Nanobody variants against a bacterial acylphosphatase

A tyrosine stands out from the β-sheet of the target, a bacterial acylphosphatase, in a site that also holds small side chains and several acidic ones. All structures and binding changes here come from a model's prediction of each variant's interface, and none is measured.

Target sequence: MKHLAIQVTGKVQGVFYRASTVEKARALGLKGFVQNEPDGSVYIEAEGDDSALQSLLDWCRQGPPHARVSDVTSTEGPLQNFPDFKQRR

Starting nanobody: QLQLVESGGGLVQAGGSLRLSCTASGSTFVMGWFRQGPGKEREFVAVIYVNNGRTYYVDSVKGRFTISRDNAKNTLYLQMNSLKSEDTAVYYCAAVKKSGGLGYDYWGKGTRVTVSS

Co-folded model of the target and the binder:
Amino acid sequence: MKHLAIQVTGKVQGVFYRASTVEKARALGLKGFVQNEPDGSVYIEAEGDDSALQSLLDWCRQGPPHARVSDVTSTEGPLQNFPDFKQRR
Amino acid sequence: QLQLVESGGGLVQAGGSLRLSCTASGSTFVMGWFRQGPGKEREFVAVIYVNNGRTYYVDSVKGRFTISRDNAKNTLYLQMNSLKSEDTAVYYCAAVKKSGGLGYDYWGKGTRVTVSS
């Protein structure tokens, strides 16, 4: 059980990135949230197994069809024990 | 090439306060403070996520320490109040660079904090 904070940059807002992230994270059994940032990036915190987190990171580099991802940055953080995975604003 | 320079360590009596500073030479995704006490492993103290300002603390410092950042100066702060002898350690500034980072790859040299009883 690990916690990641993830930042995704590029053309990633207004392309259903957040909704697609929720669907992907739930399919992987991950808990956490996704939100848009004022600078145009998407921010994610996700908790779960190492393999599920790696799968989410790999997916983040592509995103949904109309996204154009420039970069994905992540780091481990302290567990927050999120109860579900939700979109936030 | 990201460089981190800490300052603000020193000797202080229990119950006192110190403020640590750390200046980064480039853009960061995450900045944080870690500490290593005598004979102990390095431990997480506090982290701030640069874009959204979210912060997390180790339980032993919650309510006593405050992490903050001045974005214009690329400077990270740790305000340490109600210091205890158990807070005695070398405090390290650490960062994840904004592009392509996968963990704390950049560390300062550390600043020593000694809390006397």

Numbering runs sequentially along each chain and follows no antibody scheme. At the start, the binder's CDR1 and CDR2 loops meet around that tyrosine, target Y43, while CDR3 runs beside the target strand carrying D71, T73 and S74. Each trial makes one swap in the binder and is compared with the running best.

1. L102Q replaces a CDR3 leucine that only grazes target R61 and S74. For the binder in complex with the target, this is predicted to be a strongly affinity-enhancing change, and it is carried forward. The glutamine grazes the same pair, while binder R54 stops packing against target E45 and binder S99 loses its hydrogen bond to target D71. These contacts do not explain the gain, though a neutral polar side chain may suit so lightly buried a position.

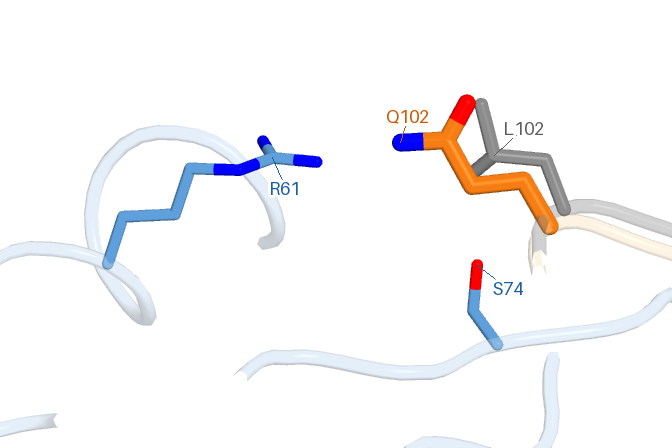
L102Q beside target R61 and S74, with the old side chain in gray, the new one in orange and target residues in blue. Only one of the repeated predictions is pictured each time, with dashes for its possible hydrogen bonds; only those that persist from model to model count as bonds in the text.

2. G101S adds a small side chain to a CDR3 glycine whose backbone hydrogen-bonds to that of target S74. Carrying G101S, the modelled complex appears far less stable than the running best, and the swap is dropped. The model cannot place this binder reliably. Pairing with the strand may require a backbone shape that glycine adopts most easily.

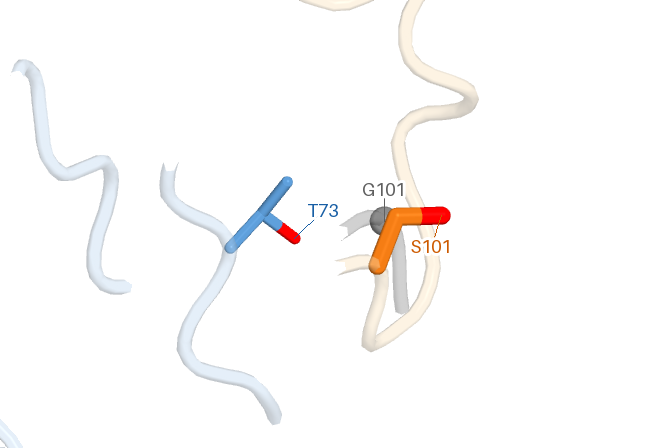
G101S shown with target T73.

3. Y56F removes the hydroxyl from a tyrosine just past CDR2, which hydrogen-bonds to target E45 and rests against target E45, P78 and Q80. Predicted binding goes down, so the tyrosine stays. Phenylalanine keeps the P78 and Q80 contacts but loses E45, and contacts gained elsewhere, including binder Y49 against target T75, do not compensate. One possible cost is leaving a large, wholly nonpolar ring near a carboxylate.

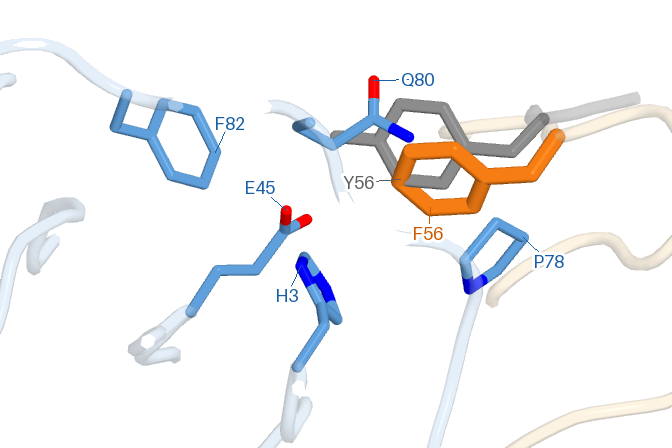
Y56F among target H3, E45, P78, Q80 and F82.

4. G100E puts glutamate in place of a CDR3 glycine whose backbone hydrogen-bonds to target D71 and T73. Given G100E, the model would expect greatly diminished binding, and the running best stands. No dependable pose emerges. An acid near target D71 may be repelled, or the loop may not tolerate a side chain here.

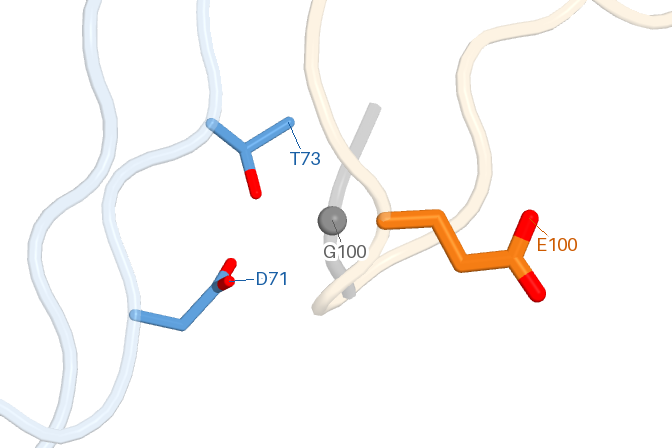
G100E shown with target D71 and T73.

5. V30A trims a CDR1 valine that sits against target T75. For the V30A variant, the interface is predicted to bind far better, and the swap joins L102Q in the running best. Alanine only brushes T75, and the backbone of binder K98 loses its hydrogen bond to target T73. Lost contacts alone do not explain a gain, but the branched valine may have crowded the sheet.

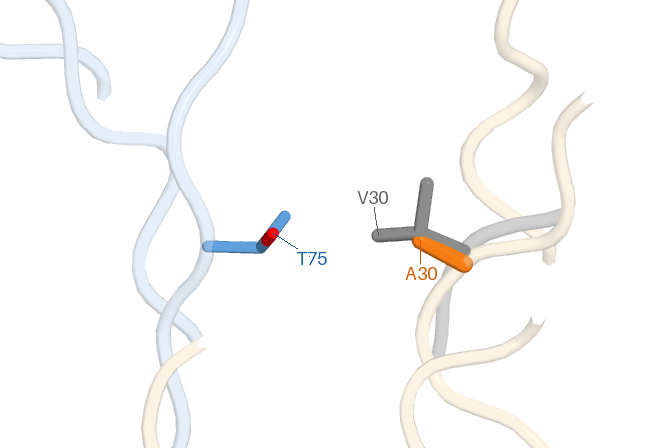
V30A beside target T75.

6. N52L exchanges a CDR2 asparagine lying against target Y43 for a nonpolar residue of similar size. This is computed to be a strongly affinity-reducing change and is not kept. Leucine touches target E37 and Y43, but binder Y49 and R54 both lose their contact with Y43. It may unsettle its neighbours while giving the acidic E37 no polar partner.

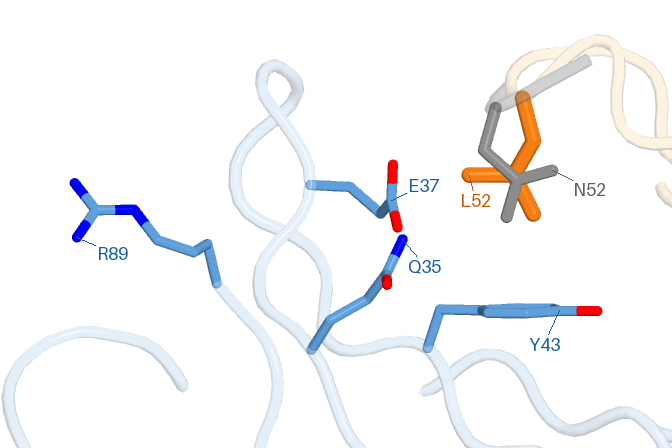
N52L among target Q35, E37, Y43 and R89.

7. F29Y adds a hydroxyl to the CDR1 phenylalanine that nestles among target A5, I6, Q7, Y43, T73 and S74. Carrying F29Y, the complex appears much less stable in the prediction, so the running best is unchanged. The binder's placement becomes uncertain. The ring's surroundings probably offer neither room nor a partner for the hydroxyl.

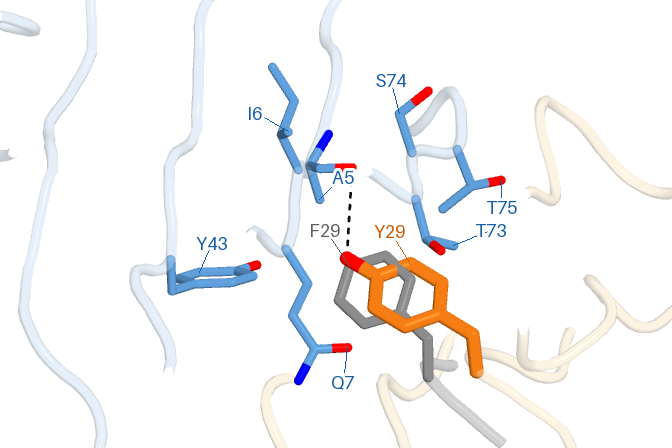
F29Y among target A5, I6, Q7, Y43, T73, S74 and T75.

8. G103Y places a large ring on a CDR3 glycine that, in the running best, pairs backbone to backbone with target S74. Predicted binding goes down sharply, and the glycine is retained. Tyrosine keeps that hydrogen bond and adds packing against target E76, while binder K98 regains its bond to target T73. The contacts do not account for the loss, which may reflect strain in the loop.

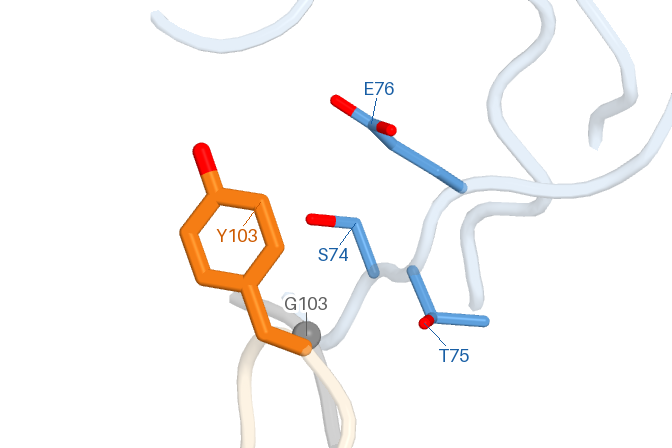
G103Y beside target S74, T75 and E76.

9. F29V substitutes a short, branched side chain for the ring that contacts target A5, I6, Q7, Y43, T73 and S74. Given F29V, the model would expect much weaker binding, and the swap is set aside. There is no trustworthy pose from which to read contacts. Valine is probably too small to span the strands as phenylalanine does.

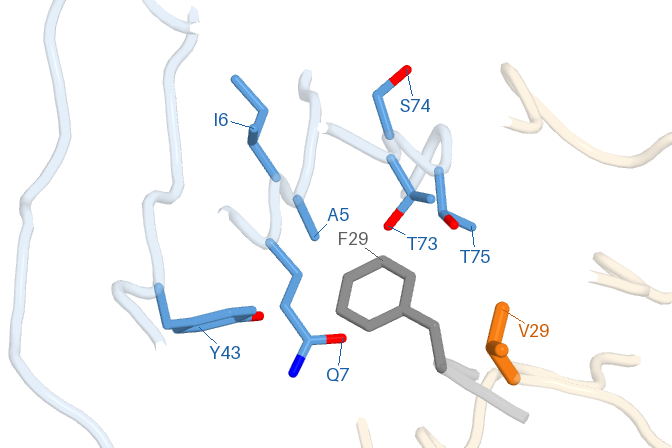
F29V among target A5, I6, Q7, Y43, T73, S74 and T75.

10. Y49F takes the hydroxyl off a CDR2 tyrosine that leans on target A5 and Y43. For this variant, the modelled interface binds worse, so the tyrosine remains. Phenylalanine holds both contacts and adds target T75, which leaves the decline unexplained by packing. The hydroxyl may suit a partly solvated spot.

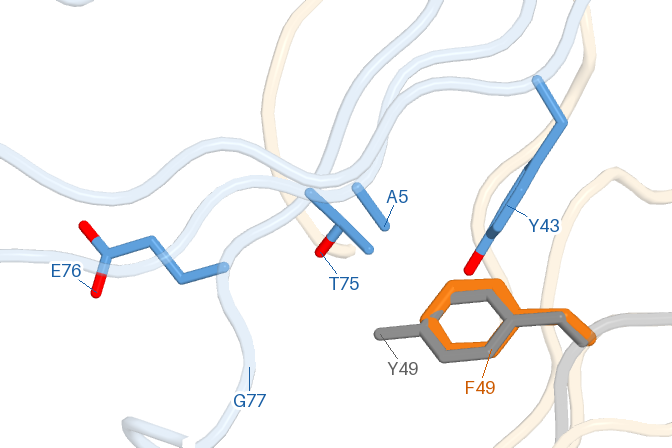
Y49F among target A5, Y43, T75, E76 and G77.

11. N51G removes the side chain of a CDR2 asparagine that hydrogen-bonds to target D39. For the binder in complex with the target, this is predicted to be a roughly affinity-neutral change, and the running best stays as it is. Glycine loses the bond and only skims target E37. The bond seems to contribute little, or added backbone freedom offsets its loss.

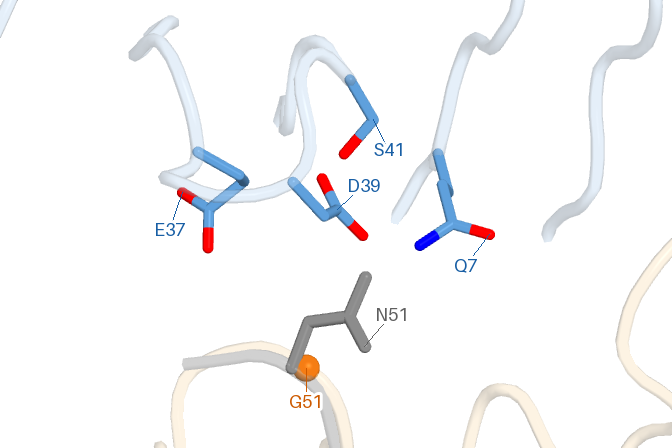
N51G among target Q7, E37, D39 and S41.

12. N52D turns the amide resting against target Y43 into an acid of nearly the same shape. Carrying N52D, the computed complex appears far less stable than the running best, and the swap is discarded. Aspartate makes only a glancing contact with target Q35, binder N51 loses its bond to target D39, and binder R54 comes off target Y43. Repulsion from the target's acidic E37 and D39 is a plausible cause.

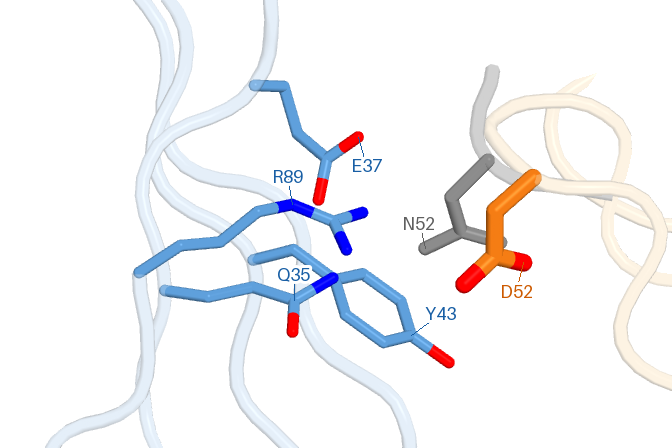
N52D among target Q35, E37, Y43 and R89.

13. G101I puts a bulky, branched residue at a glycine that pairs with the backbone of target S74. Predicted binding goes down, and the glycine stays. Isoleucine loses the hydrogen bond and scarcely reaches S74. Since the smaller serine also fares poorly, the likelier problem is giving up glycine's backbone freedom rather than bulk alone.

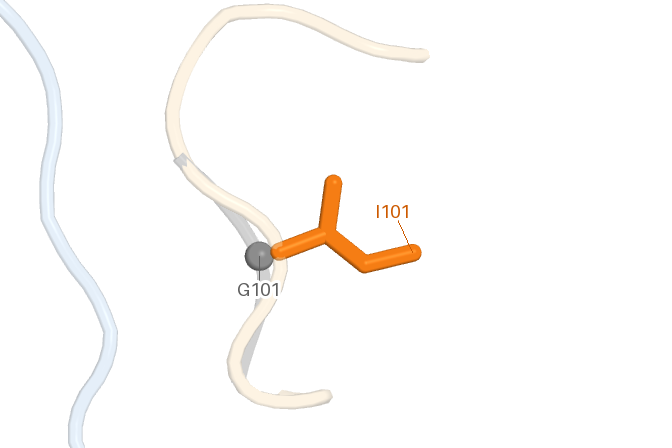
G101I, with no target residue near enough to be drawn.

14. Y56A removes the whole ring that hydrogen-bonds to target E45 and lies against target E45, P78 and Q80. Given Y56A, the model would expect essentially unaltered binding, and the swap is not adopted. Alanine contacts only P78. The bond to E45 therefore looks dispensable, and the cost of Y56F more likely comes from keeping the ring without its polar tip.

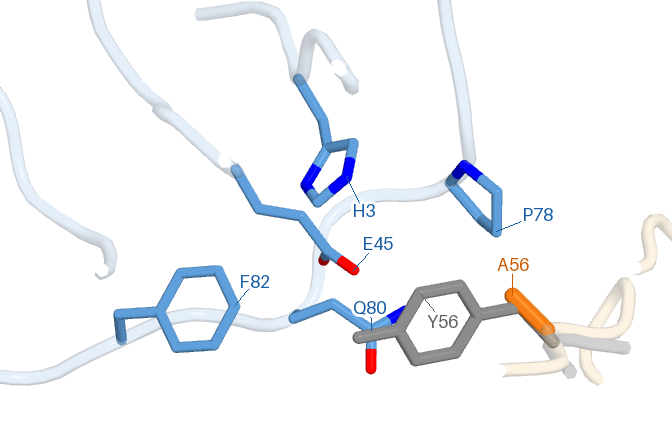
Y56A among target H3, E45, P78, Q80 and F82.

15. Q102D replaces the CDR3 glutamine, now in light contact with target S74 alone, with a shorter, acidic residue. The interface is predicted to bind worse, so glutamine is kept. Aspartate touches S74 just as lightly, and binder G101 gains a backbone hydrogen bond to target T73. The contacts offer no clear reason, although negative charge may be unwelcome on this fairly acidic face.

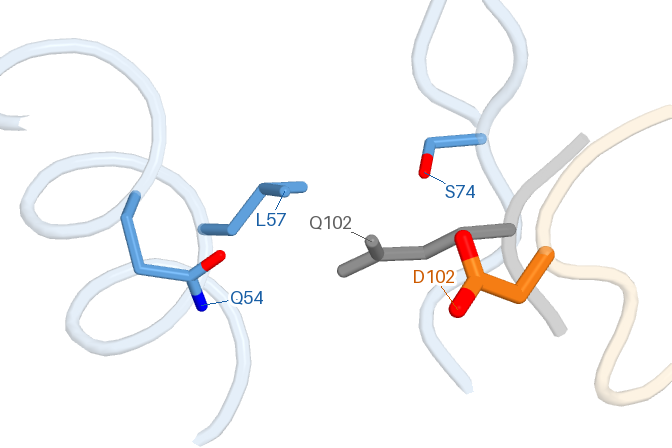
Q102D shown with target Q54, L57 and S74.

16. G103E introduces glutamate at the other glycine paired with the backbone of target S74. This is modelled as an affinity-reducing change and is left out. Glutamate loses the pairing and merely brushes target S74 and T75. Binder F29 gains target T75 and binder K98 bonds to target T73, while binder Y49 leaves target Y43. Together with G103Y, this suggests that the loop prefers no side chain here.

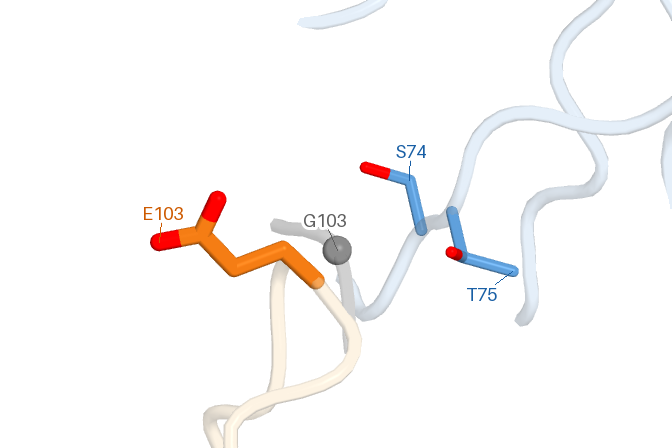
G103E beside target S74 and T75.

17. S99T adds a methyl group to a CDR3 serine that has only faint contact with target D71 and T73. Carrying S99T, the predicted complex appears more stable than the running best, and the swap is kept. Threonine packs against D71, and the backbones of binder K98 and G101 gain hydrogen bonds to T73, although binder Y49 and N52 lose contact with target Y43. The branched side chain may steady CDR3 along the strand.

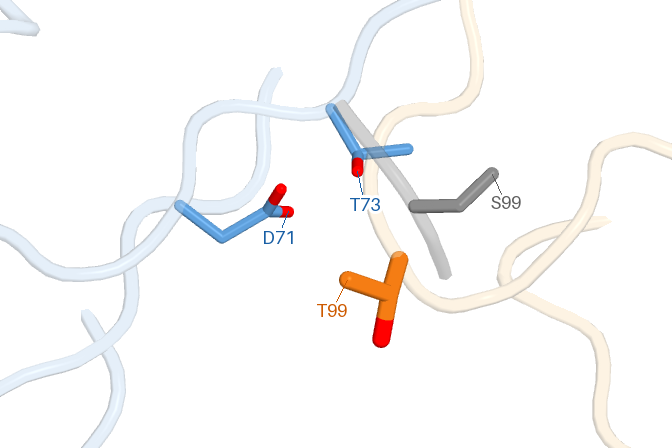
S99T beside target D71 and T73.

The best design overall carries V30A, S99T and L102Q. It is predicted to bind far better than the start, and its interface is modelled with confidence.

Final nanobody: QLQLVESGGGLVQAGGSLRLSCTASGSTFAMGWFRQGPGKEREFVAVIYVNNGRTYYVDSVKGRFTISRDNAKNTLYLQMNSLKSEDTAVYYCAAVKKTGGQGYDYWGKGTRVTVSS

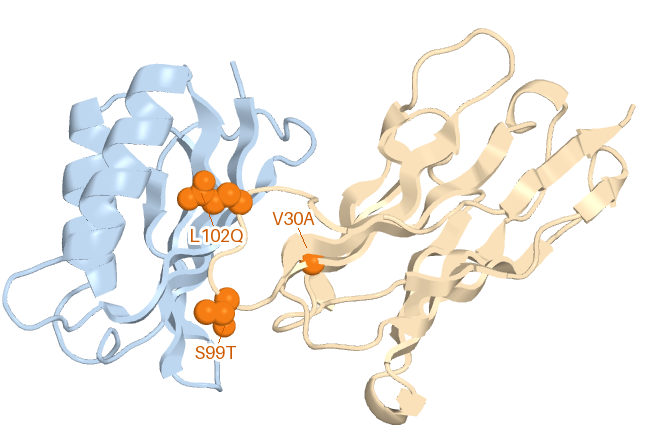
The whole final complex, with the target in pale blue, the binder in pale orange and the side chains that differ from the start as orange spheres.

The predictions favor a binder that holds this target in two main ways. One is phenylalanine at binder position 29, spread across target A5, I6, Q7, Y43, T73 and S74, where neither tyrosine nor valine substitutes. The other is a CDR3 backbone hydrogen-bonded along target D71, T73 and S74, with glycine at binder positions 100, 101 and 103. Around these, the binder does best with threonine at 99, neutral polar glutamine at 102 and a small alanine at 30.

In and near CDR2, the predictions favor asparagine at 52 over leucine or aspartate, and tyrosine over phenylalanine at 49 and 56. Alanine at 56 and glycine at 51 are tolerated, although each gives up a hydrogen bond. Binder R54 forms a salt bridge with target E45, and binder F44 and V96 rest on target P78 and T75 respectively, but no trial tests these three. The things to avoid are new acidic residues facing this site, side chains on the CDR3 glycines, and the assumption that extra contacts mean stronger predicted binding.